Student: An arginine on one of the target's helices lies against a glutamate, a methionine and aromatic rings from the binder. The target is a VapC45 PIN like domain-containing protein from Microbacterium, and the binder is an antibody Fv.

Target: MTDPRFFVDRSLGGKVIARLLRADGWDIVTMREFYGRAGDRMNDVPWITEQARLGHAILSCDGMILSNPLERAAISDYAARAFVLPTSQMTGPEQAARFIRHRAAIHDRATADSPAGFVVYESRLSRVLP

Starting design: VH: QVQLQESGPGLVKPSETLSLTCAVSGYSVSSLGMLGWIRQPPGKGLEWIGSIINLGITSYNPSLKSRVTISVDTSKNQFSLKLSSVTAADTAVYYCAGEGKRSFGIDNWGQGTLVTVSS VL: QSVLTQPPSVSAAPGQKVTISCSGSSSNIGLSAVSWYQQLPGTAPKKLIYDNNKRPSGIPDRFSGSKSGTSATLGITGLQTGDEADYYCGTYERSFKEVFGGGTKLEIK

Folding the sequences together gives this model.
Amino acid sequence: MTDPRFFVDRSLGGKVIARLLRADGWDIVTMREFYGRAGDRMNDVPWITEQARLGHAILSCDGMILSNPLERAAISDYAARAFVLPTSQMTGPEQAARFIRHRAAIHDRATADSPAGFVVYESRLSRVLP
Amino acid sequence: QVQLQESGPGLVKPSETLSLTCAVSGYSVSSLGMLGWIRQPPGKGLEWIGSIINLGITSYNPSLKSRVTISVDTSKNQFSLKLSSVTAADTAVYYCAGEGKRSFGIDNWGQGTLVTVSS
Amino acid sequence: QSVLTQPPSVSAAPGQKVTISCSGSSSNIGLSAVSWYQQLPGTAPKKLIYDNNKRPSGIPDRFSGSKSGTSATLGITGLQTGDEADYYCGTYERSFKEVFGGGTKLEIK
């Protein structure tokens, strides 16, 4: 059993959240690290599909990936595990603290072999996919 | 039984376009995660040509990218390969291939069709 | 040259075992799961191992796979004359690019 790797999409605050999560022991790859500058304007379905096939879990603050029909289908069909913050208004340190607060639950859910989408509230994970 | 079957001309002249179709039977092309083409020159190894992922995302071998088009026709349950400006180096057995959405590895291979590029 | 490196050939007697190595990099084997394909003479390849170490239905357990770092290994025990074939490893690089090893010819002597 290997620890899950987390793909940090471009909606999250770049280098700050990656640094803080790595300091907490998370295995992180960012959109820019994986795709380079091509990731800046990449459509969501391609990267969701690829990261899911690689077994990477997804960290985001873009709720549209859980609500738009094509992105939902990519999550479902390719068994992505996505963890999305409820707002885009958090600073990088606040984003990291929120994910770290739920470290054990997120790591447990990220190793599942079935599709999942969660909203990461302050005191709970709320499953919204399926 | 689920099958993939290549079809197309076995002989193509240099500088022309190699065109192949893969017919899928036993399940829908939409149920496959990746639809791809692989070739094997006589006596040599496998070379990936390109794939369509999720019925719309294309990825091509960089060494062939400018010459390759792969497309899918869901109404006919088929997908196709076009390779333009062929030379003798494109002589190979061409396989179509299908891969599921949840695991790595090509689940189904066509039987292969030899395409010879010759004047 | 193939992106993934395999020995060109291996040989062993019936009943013995062999291993076939597949050497790659952090951008392929270190990134993605490895599959193995068997190509019997005159036939299309078929999936032998997927997701590093899993067998499709119908593949006997004398075929095994493993992955460590940027390398993968196919193991075959209880060798039979029908195992004489070419064996390929395969995996993915970024942007859905598929890569194969050069192939290993297994001879049963």
């Amino acid at each position: 059993m290997t620890d899950p790797r987390f793909f940090v999409d471009r909606s999250l605050g770049g280098k700050v959240i990656a640094r803080l999560l790595r300091a907490d022991g998370w295995d992180i790859v960012t959109m820019r690290e994986f795709y380079g500058r091509a990731g800046d304007r990449m459509n969501d379905v391609p990267w969701i599909t690829e990261q899911a096939r690689l077994g990477h879990a997804i960290l985001s603050c873009d709720g549209m990936i859980l609500s738009n029909p094509l992105e939902r289908a990519a999550i479902s069909d390719y068994a992505a595990r996505a963890f999305v913050l409820p707002t885009s208004q958090m600073t990088g340190p606040e984003q990291a603290a929120r994910f770290i607060r739920h470290r054990a639950a997120i790591h447990d859910r990220a190793t599942a072999d079935s599709p999942a989408g969660f909203v990461v509230y302050e005191s709970r994970l709320s499953r919204v996919l399926p | 039984q689920v099958q993939l079957q290549e079809s197309g001309p076995g002989l193509v002249k240099p500088s022309e376009t190699l065109s192949l179709t893969c017919a899928v039977s036993g399940y829908s092309v939409s149920s496959l995660g990746m639809l791809g083409w692989i070739r094997q020159p006589p006596g040599k190894g496998l070379e990936w040509i390109g794939s369509i992922i999720n019925l719309g995302i294309t990825s091509y071998n960089p060494s062939l990218k400018s010459r390759v088009t792969i497309s899918v026709d869901t109404s006919k349950n088929q997908f196709s390969l076009k390779l333009s400006s062929v030379t003798a180096a494109d002589t190979a057995v061409y396989y179509c291939a299908g891969e599921g959405k949840r695991s790595f590895g090509i689940d189904n291979w066509g039987q292969g069709t030899l395409v010879t590029v010759s004047s | 040259q193939s992106v993934l490196t395999q020995p060109p050939s291996v040989s062993a007697a019936p009943g013995q075992k062999v291993t076939i190595s597949c050497s790659g990099s952090s951008s392929n084997i270190g990134l993605s799961a490895v599959s193995w394909y068997q190509q019997l003479p005159g036939t299309a390849p078929k999936k032998l191992i997927y997701d590093n170490n899993k067998r499709p239905s119908g593949i006997p357990d004398r075929f095994s796979g493993s992955k460590s770092g940027t390398s993968a290994t196919l193991g075959i025990t209880g060798l039979q004359t029908g195992d004489e074939a070419d064996y390929y490893c395969g995996t993915y690089e970024r942007s859905f690019k598929e890569v194969f090893g050069g192939g290993t010819k297994l001879e049963i002597k």

How does the interface fit together?

Tutor: Every structure and outcome here is computed, and none is measured. Numbering is sequential along each chain, with H: and L: marking the antibody's heavy and light chains and no prefix on target residues. Your arginine is R53, which forms a salt bridge with H:E99 and touches H:M34, H:F104 and L:F96. The heavy chain also reaches D77 and Y78, and the light chain F34, E50 and L54.

Student: What does L to K at position L:31 do?

Tutor: Predicted affinity falls sharply. The leucine rests against F34 and L54, whereas the lysine candidate has no reliable docked arrangement. A charge plausibly suits these hydrophobic neighbours poorly.

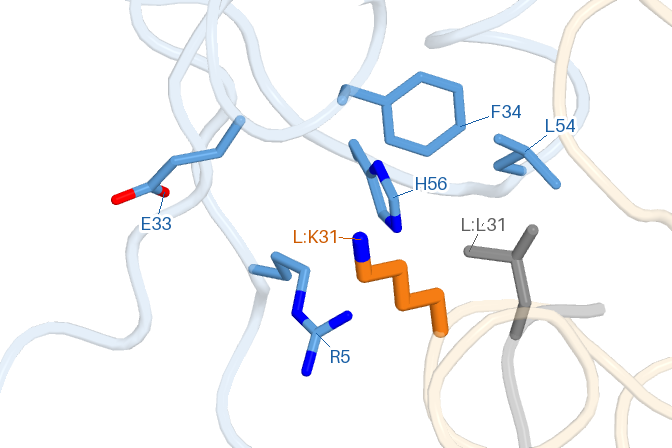
L to K at position L:31 near R5, F34, L54 and H56, with the old side chain gray, the new one orange and target residues blue. Each close-up shows one of several predicted models, with close polar atoms joined by dashes; the text goes by what most predictions agree on, which may be fewer bonds.

Student: And R to N at position L:94?

Tutor: It brings a large fall in predicted affinity. The arginine lies against F34 and hydrogen-bonds to its backbone; with asparagine, the antibody cannot be placed with confidence. The short, neutral side chain may lack the reach or charge to engage that backbone.

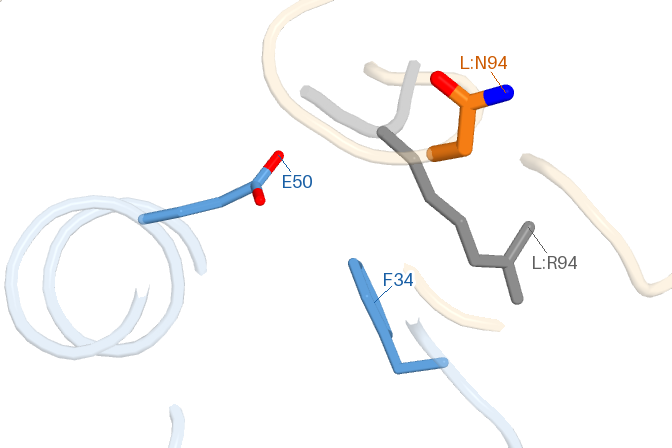
R to N at position L:94, with F34 and E50.

Student: What about F to V at position L:96?

Tutor: Predicted affinity falls far below that of the start. The ring spreads across T49, E50 and R53 on the helix surface, which a small, branched valine probably cannot cover. This candidate's placement is too uncertain to show new contacts.

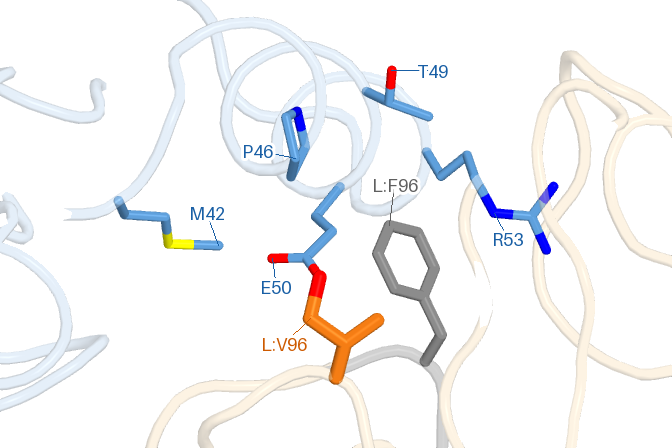
F to V at position L:96, with P46, T49, E50 and R53.

Student: How does R to K at position L:94 fare?

Tutor: Predicted affinity rises, and this becomes the working design, the base for further substitutions. Lysine keeps both the contact with F34 and the hydrogen bond to its backbone. Set beside asparagine, that suggests a long, positive donor suits the spot, though the contacts don't explain lysine's advantage over arginine.

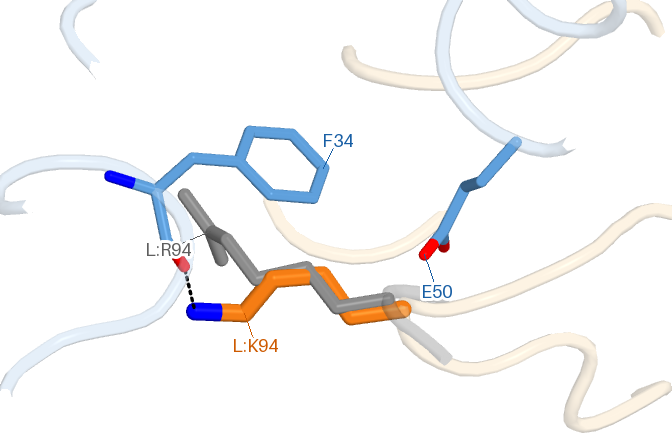
R to K at position L:94, beside F34 and E50.

Student: What comes of L to I at position H:55?

Tutor: Predicted affinity falls relative to the working design, so leucine stays. Neither residue touches the target consistently, which leaves the cause open.

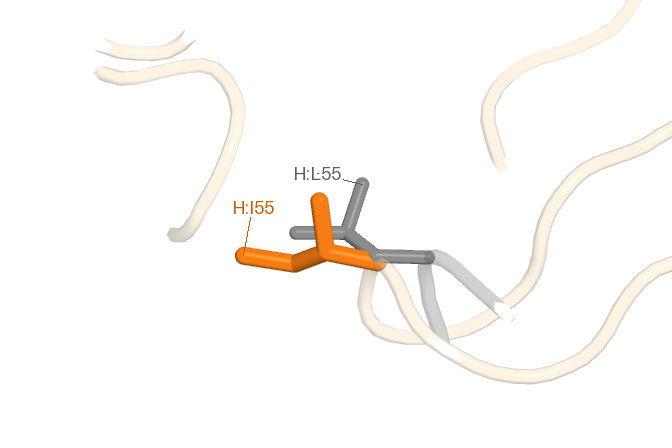
L to I at position H:55, with no target residue close enough to draw.

Student: And S to G at position L:32?

Tutor: Predicted affinity is essentially unchanged, and serine is kept. Both residues only graze L54. Elsewhere, L:Y92 gains a hydrogen bond to E50 and contact with E50 and L54, while L:F96 leaves R53, so gains and losses may cancel.

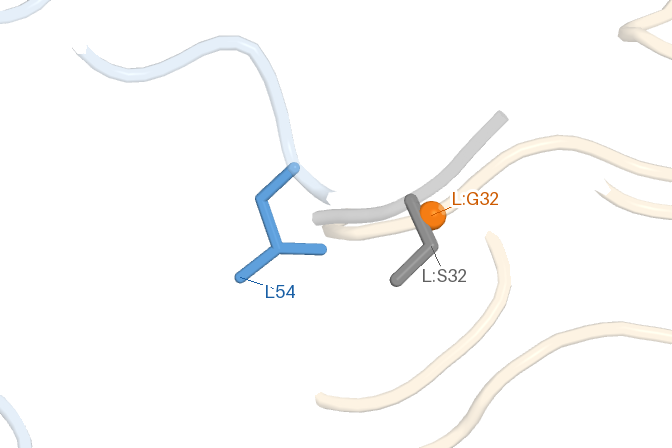
S to G at position L:32, next to L54.

Student: What happens with E to D at position L:93?

Tutor: Predicted affinity falls steeply. The glutamate merely brushes E50, yet aspartate, with the same charge and one carbon fewer, yields no dependable model of the complex. So faint a contact doesn't account for the loss.

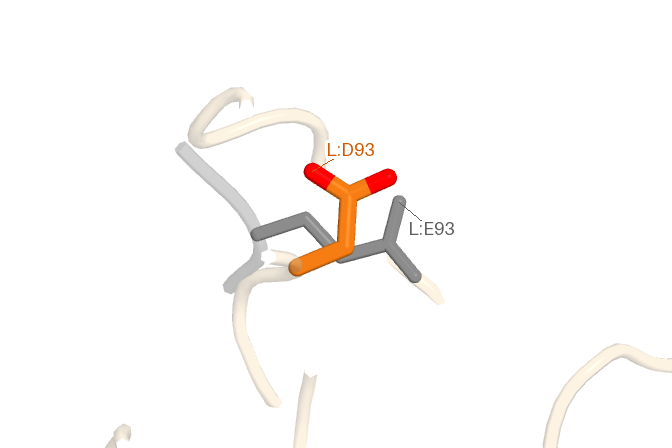
E to D at position L:93, with the candidate laid onto the earlier design's pose and no target residue near enough to draw.

Student: How about R to K at position H:102?

Tutor: Here predicted affinity falls. Arginine hydrogen-bonds to the backbone of S76 and D77 and lies along D77, Y78 and A79, while lysine only skims S76 and D77. Arginine's broad guanidinium group can donate hydrogen bonds in several directions, which probably suits this helix end.

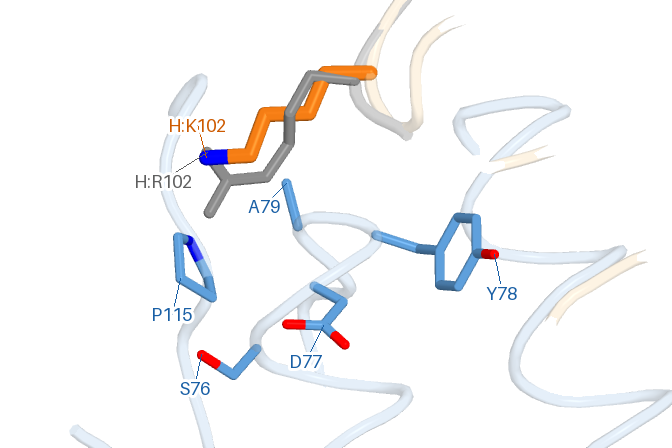
R to K at position H:102, with S76, D77, Y78, A79 and P115.

Student: And the reverse, K to R at position H:101?

Tutor: Predicted affinity falls a long way. Both residues form a salt bridge with D77 and touch D77 and Y78. The backbones of L:G30 and L:L31 gain hydrogen bonds to R5 and H56, respectively, but H:R102 loses its bond to the D77 backbone. The bulkier group may disturb its neighbour, though the contacts hardly explain so large a fall.

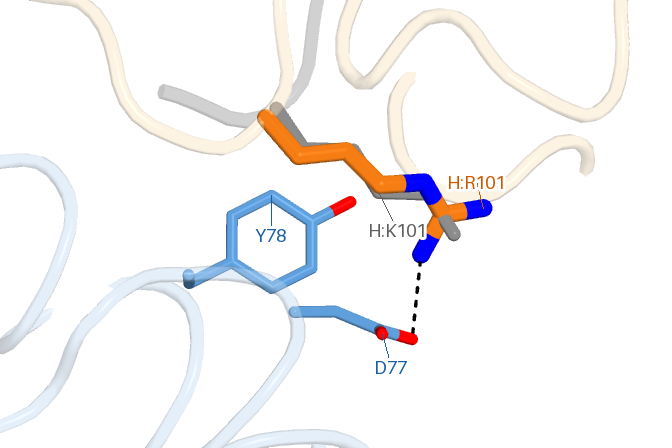
K to R at position H:101, with D77 and Y78.

Student: What does G to M at position H:100 give?

Tutor: A rise in predicted affinity, so it joins L:K94 in the working design. The glycine grazes R53, and the methionine has no lasting target contact. However, H:I53 now meets R53 and Y78, and the backbone of H:N54 hydrogen-bonds to Y78. Meanwhile H:K101 leaves Y78, L:L31 leaves F34, and H:R102 loses a hydrogen bond to the D77 backbone. The benefit seems indirect, perhaps from reshaping the loop once its flexible glycine is gone.

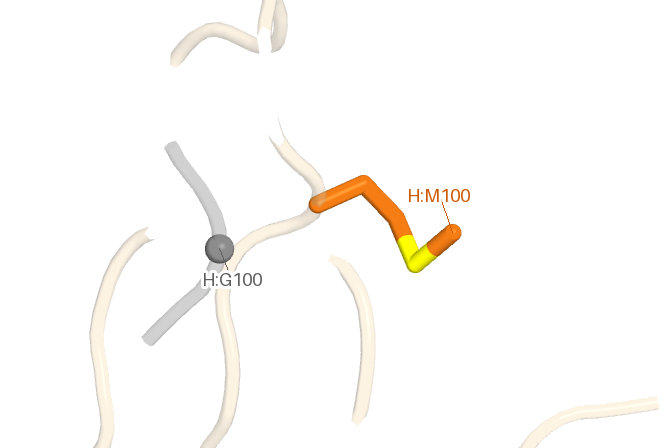
G to M at position H:100, with no target residue within drawing range.

Student: What about K to Y at position H:101?

Tutor: Predicted affinity falls sharply. Tyrosine touches D77 and Y78 but cannot replace lysine's salt bridge to D77. Although L:L31 regains F34, H:R102 loses hydrogen bonds to S76 and D77 and approaches the similarly charged R81. Losing the bridge may unsettle this loop.

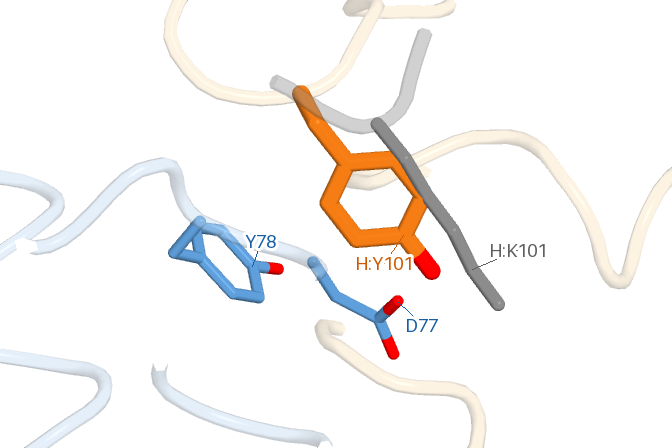
K to Y at position H:101, beside D77 and Y78.

Student: And K to N at position H:101?

Tutor: The fall in predicted affinity is again large. Asparagine makes no stable contact, so the salt bridge goes, and H:R102 loses hydrogen bonds to S76 and D77. New contacts elsewhere with R53 and F34 apparently don't compensate. Taken with arginine and tyrosine, this suggests that the position needs lysine's shape as well as its charge.

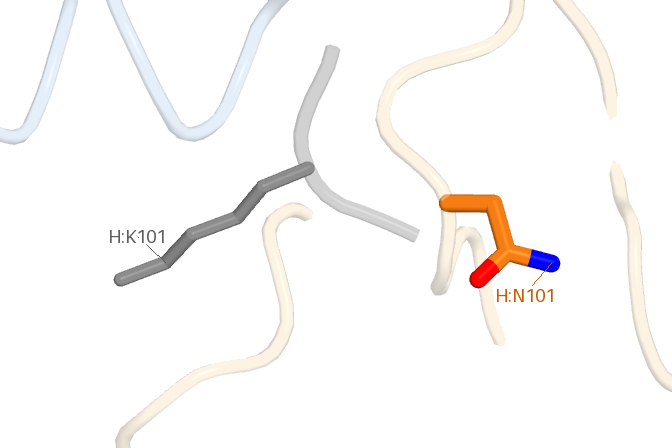
K to N at position H:101, with the old binder laid onto the new pose and no target residue close enough to draw.

Student: How does A to R at position L:33 turn out?

Tutor: Predicted affinity rises, and the working design takes on the substitution. Alanine scarcely reaches L54, whereas arginine hydrogen-bonds to the backbone of A52 and R53 and rests on G55. Carbonyls at the end of a helix are often free to accept such bonds, which seem to outweigh the nearby positive charge of R81.

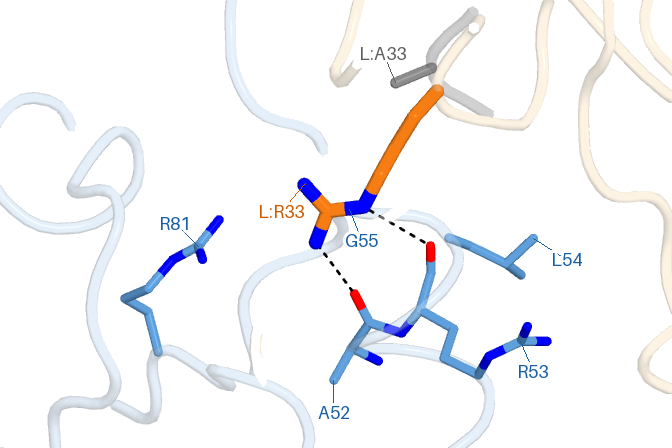
A to R at position L:33, with A52, R53, L54, G55 and R81.

Student: What follows from Y to H at position L:92?

Tutor: Predicted affinity falls steeply. Tyrosine lies against R53, and histidine hydrogen-bonds to it instead. H:K101 and H:R102 recover some contact, but H:I53 leaves R53 and Y78, and the backbone of H:G33 loses its bond to Y78. The larger ring may help seat both chains around R53.

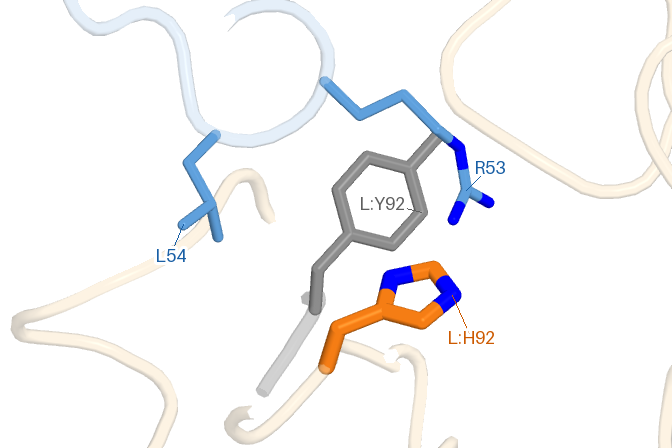
Y to H at position L:92, with R53 and L54.

Student: And F to I at position L:96?

Tutor: Predicted affinity falls for this candidate. Isoleucine touches E50 and hydrogen-bonds to it through its own backbone, but gives up the ring's contact with T49 and R53, and H:I53 leaves Y78. As with valine, a smaller side chain probably covers too little helix.

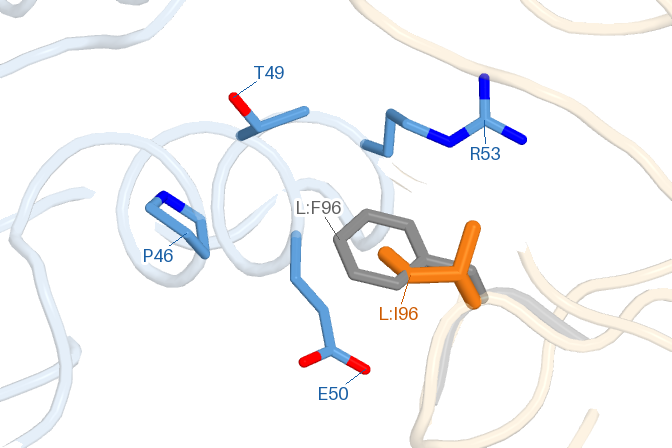
F to I at position L:96, with P46, T49, E50 and R53.

Student: What about L to Y at position L:31?

Tutor: It makes predicted affinity fall. In the working design, leucine touches F34, L54 and H56, and its backbone bonds to H56. Tyrosine keeps most of this but trades L54 for R5. H:F104 gains Y78, while L:S32 slips off L54 and H:R102 no longer lies snugly against D77. Given the lysine result too, a compact hydrophobic residue seems the better fit.

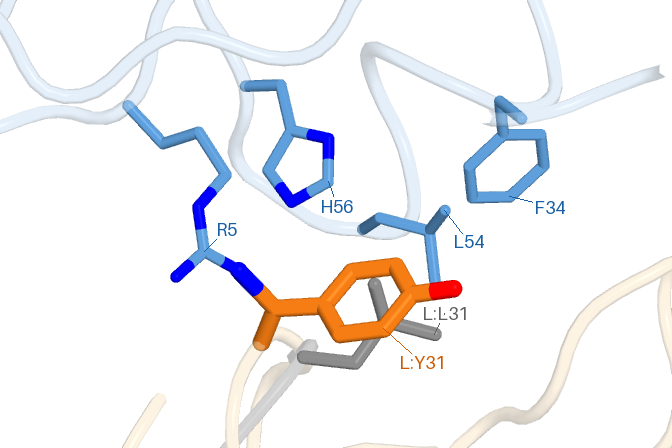
L to Y at position L:31, with R5, F34, L54 and H56.

Student: Which design comes out best overall?

Tutor: The one carrying R to K at position L:94, G to M at position H:100 and A to R at position L:33. Its predicted affinity is far above that of the start, and its interface is modelled with confidence.

Final design: VH: QVQLQESGPGLVKPSETLSLTCAVSGYSVSSLGMLGWIRQPPGKGLEWIGSIINLGITSYNPSLKSRVTISVDTSKNQFSLKLSSVTAADTAVYYCAGEMKRSFGIDNWGQGTLVTVSS VL: QSVLTQPPSVSAAPGQKVTISCSGSSSNIGLSRVSWYQQLPGTAPKKLIYDNNKRPSGIPDRFSGSKSGTSATLGITGLQTGDEADYYCGTYEKSFKEVFGGGTKLEIK

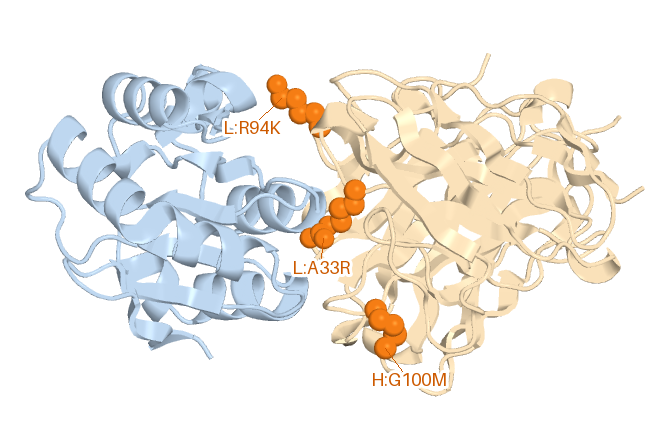
The whole final complex, with the target pale blue, the binder pale orange and side chains that differ from the start as orange spheres.

Student: So what does this target want from a binder?

Tutor: The predictions favor surrounding R53 with acidic partners, H:E99 and L:E98, and with large rings at L:Y92 and L:F96, while H:I53 spans R53 and Y78. They favor lysine at H:101 for D77, leucine at L:31 against F34 and L54, and methionine over glycine at H:100, probably for loop shape. Exposed target backbone suits long, positive donors: arginine at H:102 and L:33, and lysine at L:94.

They argue against shrinking those rings, putting lysine or tyrosine at L:31, and treating lysine and arginine as interchangeable. Even conservative substitutions with little or no target contact, as at L:93 and H:55, can cost predicted affinity.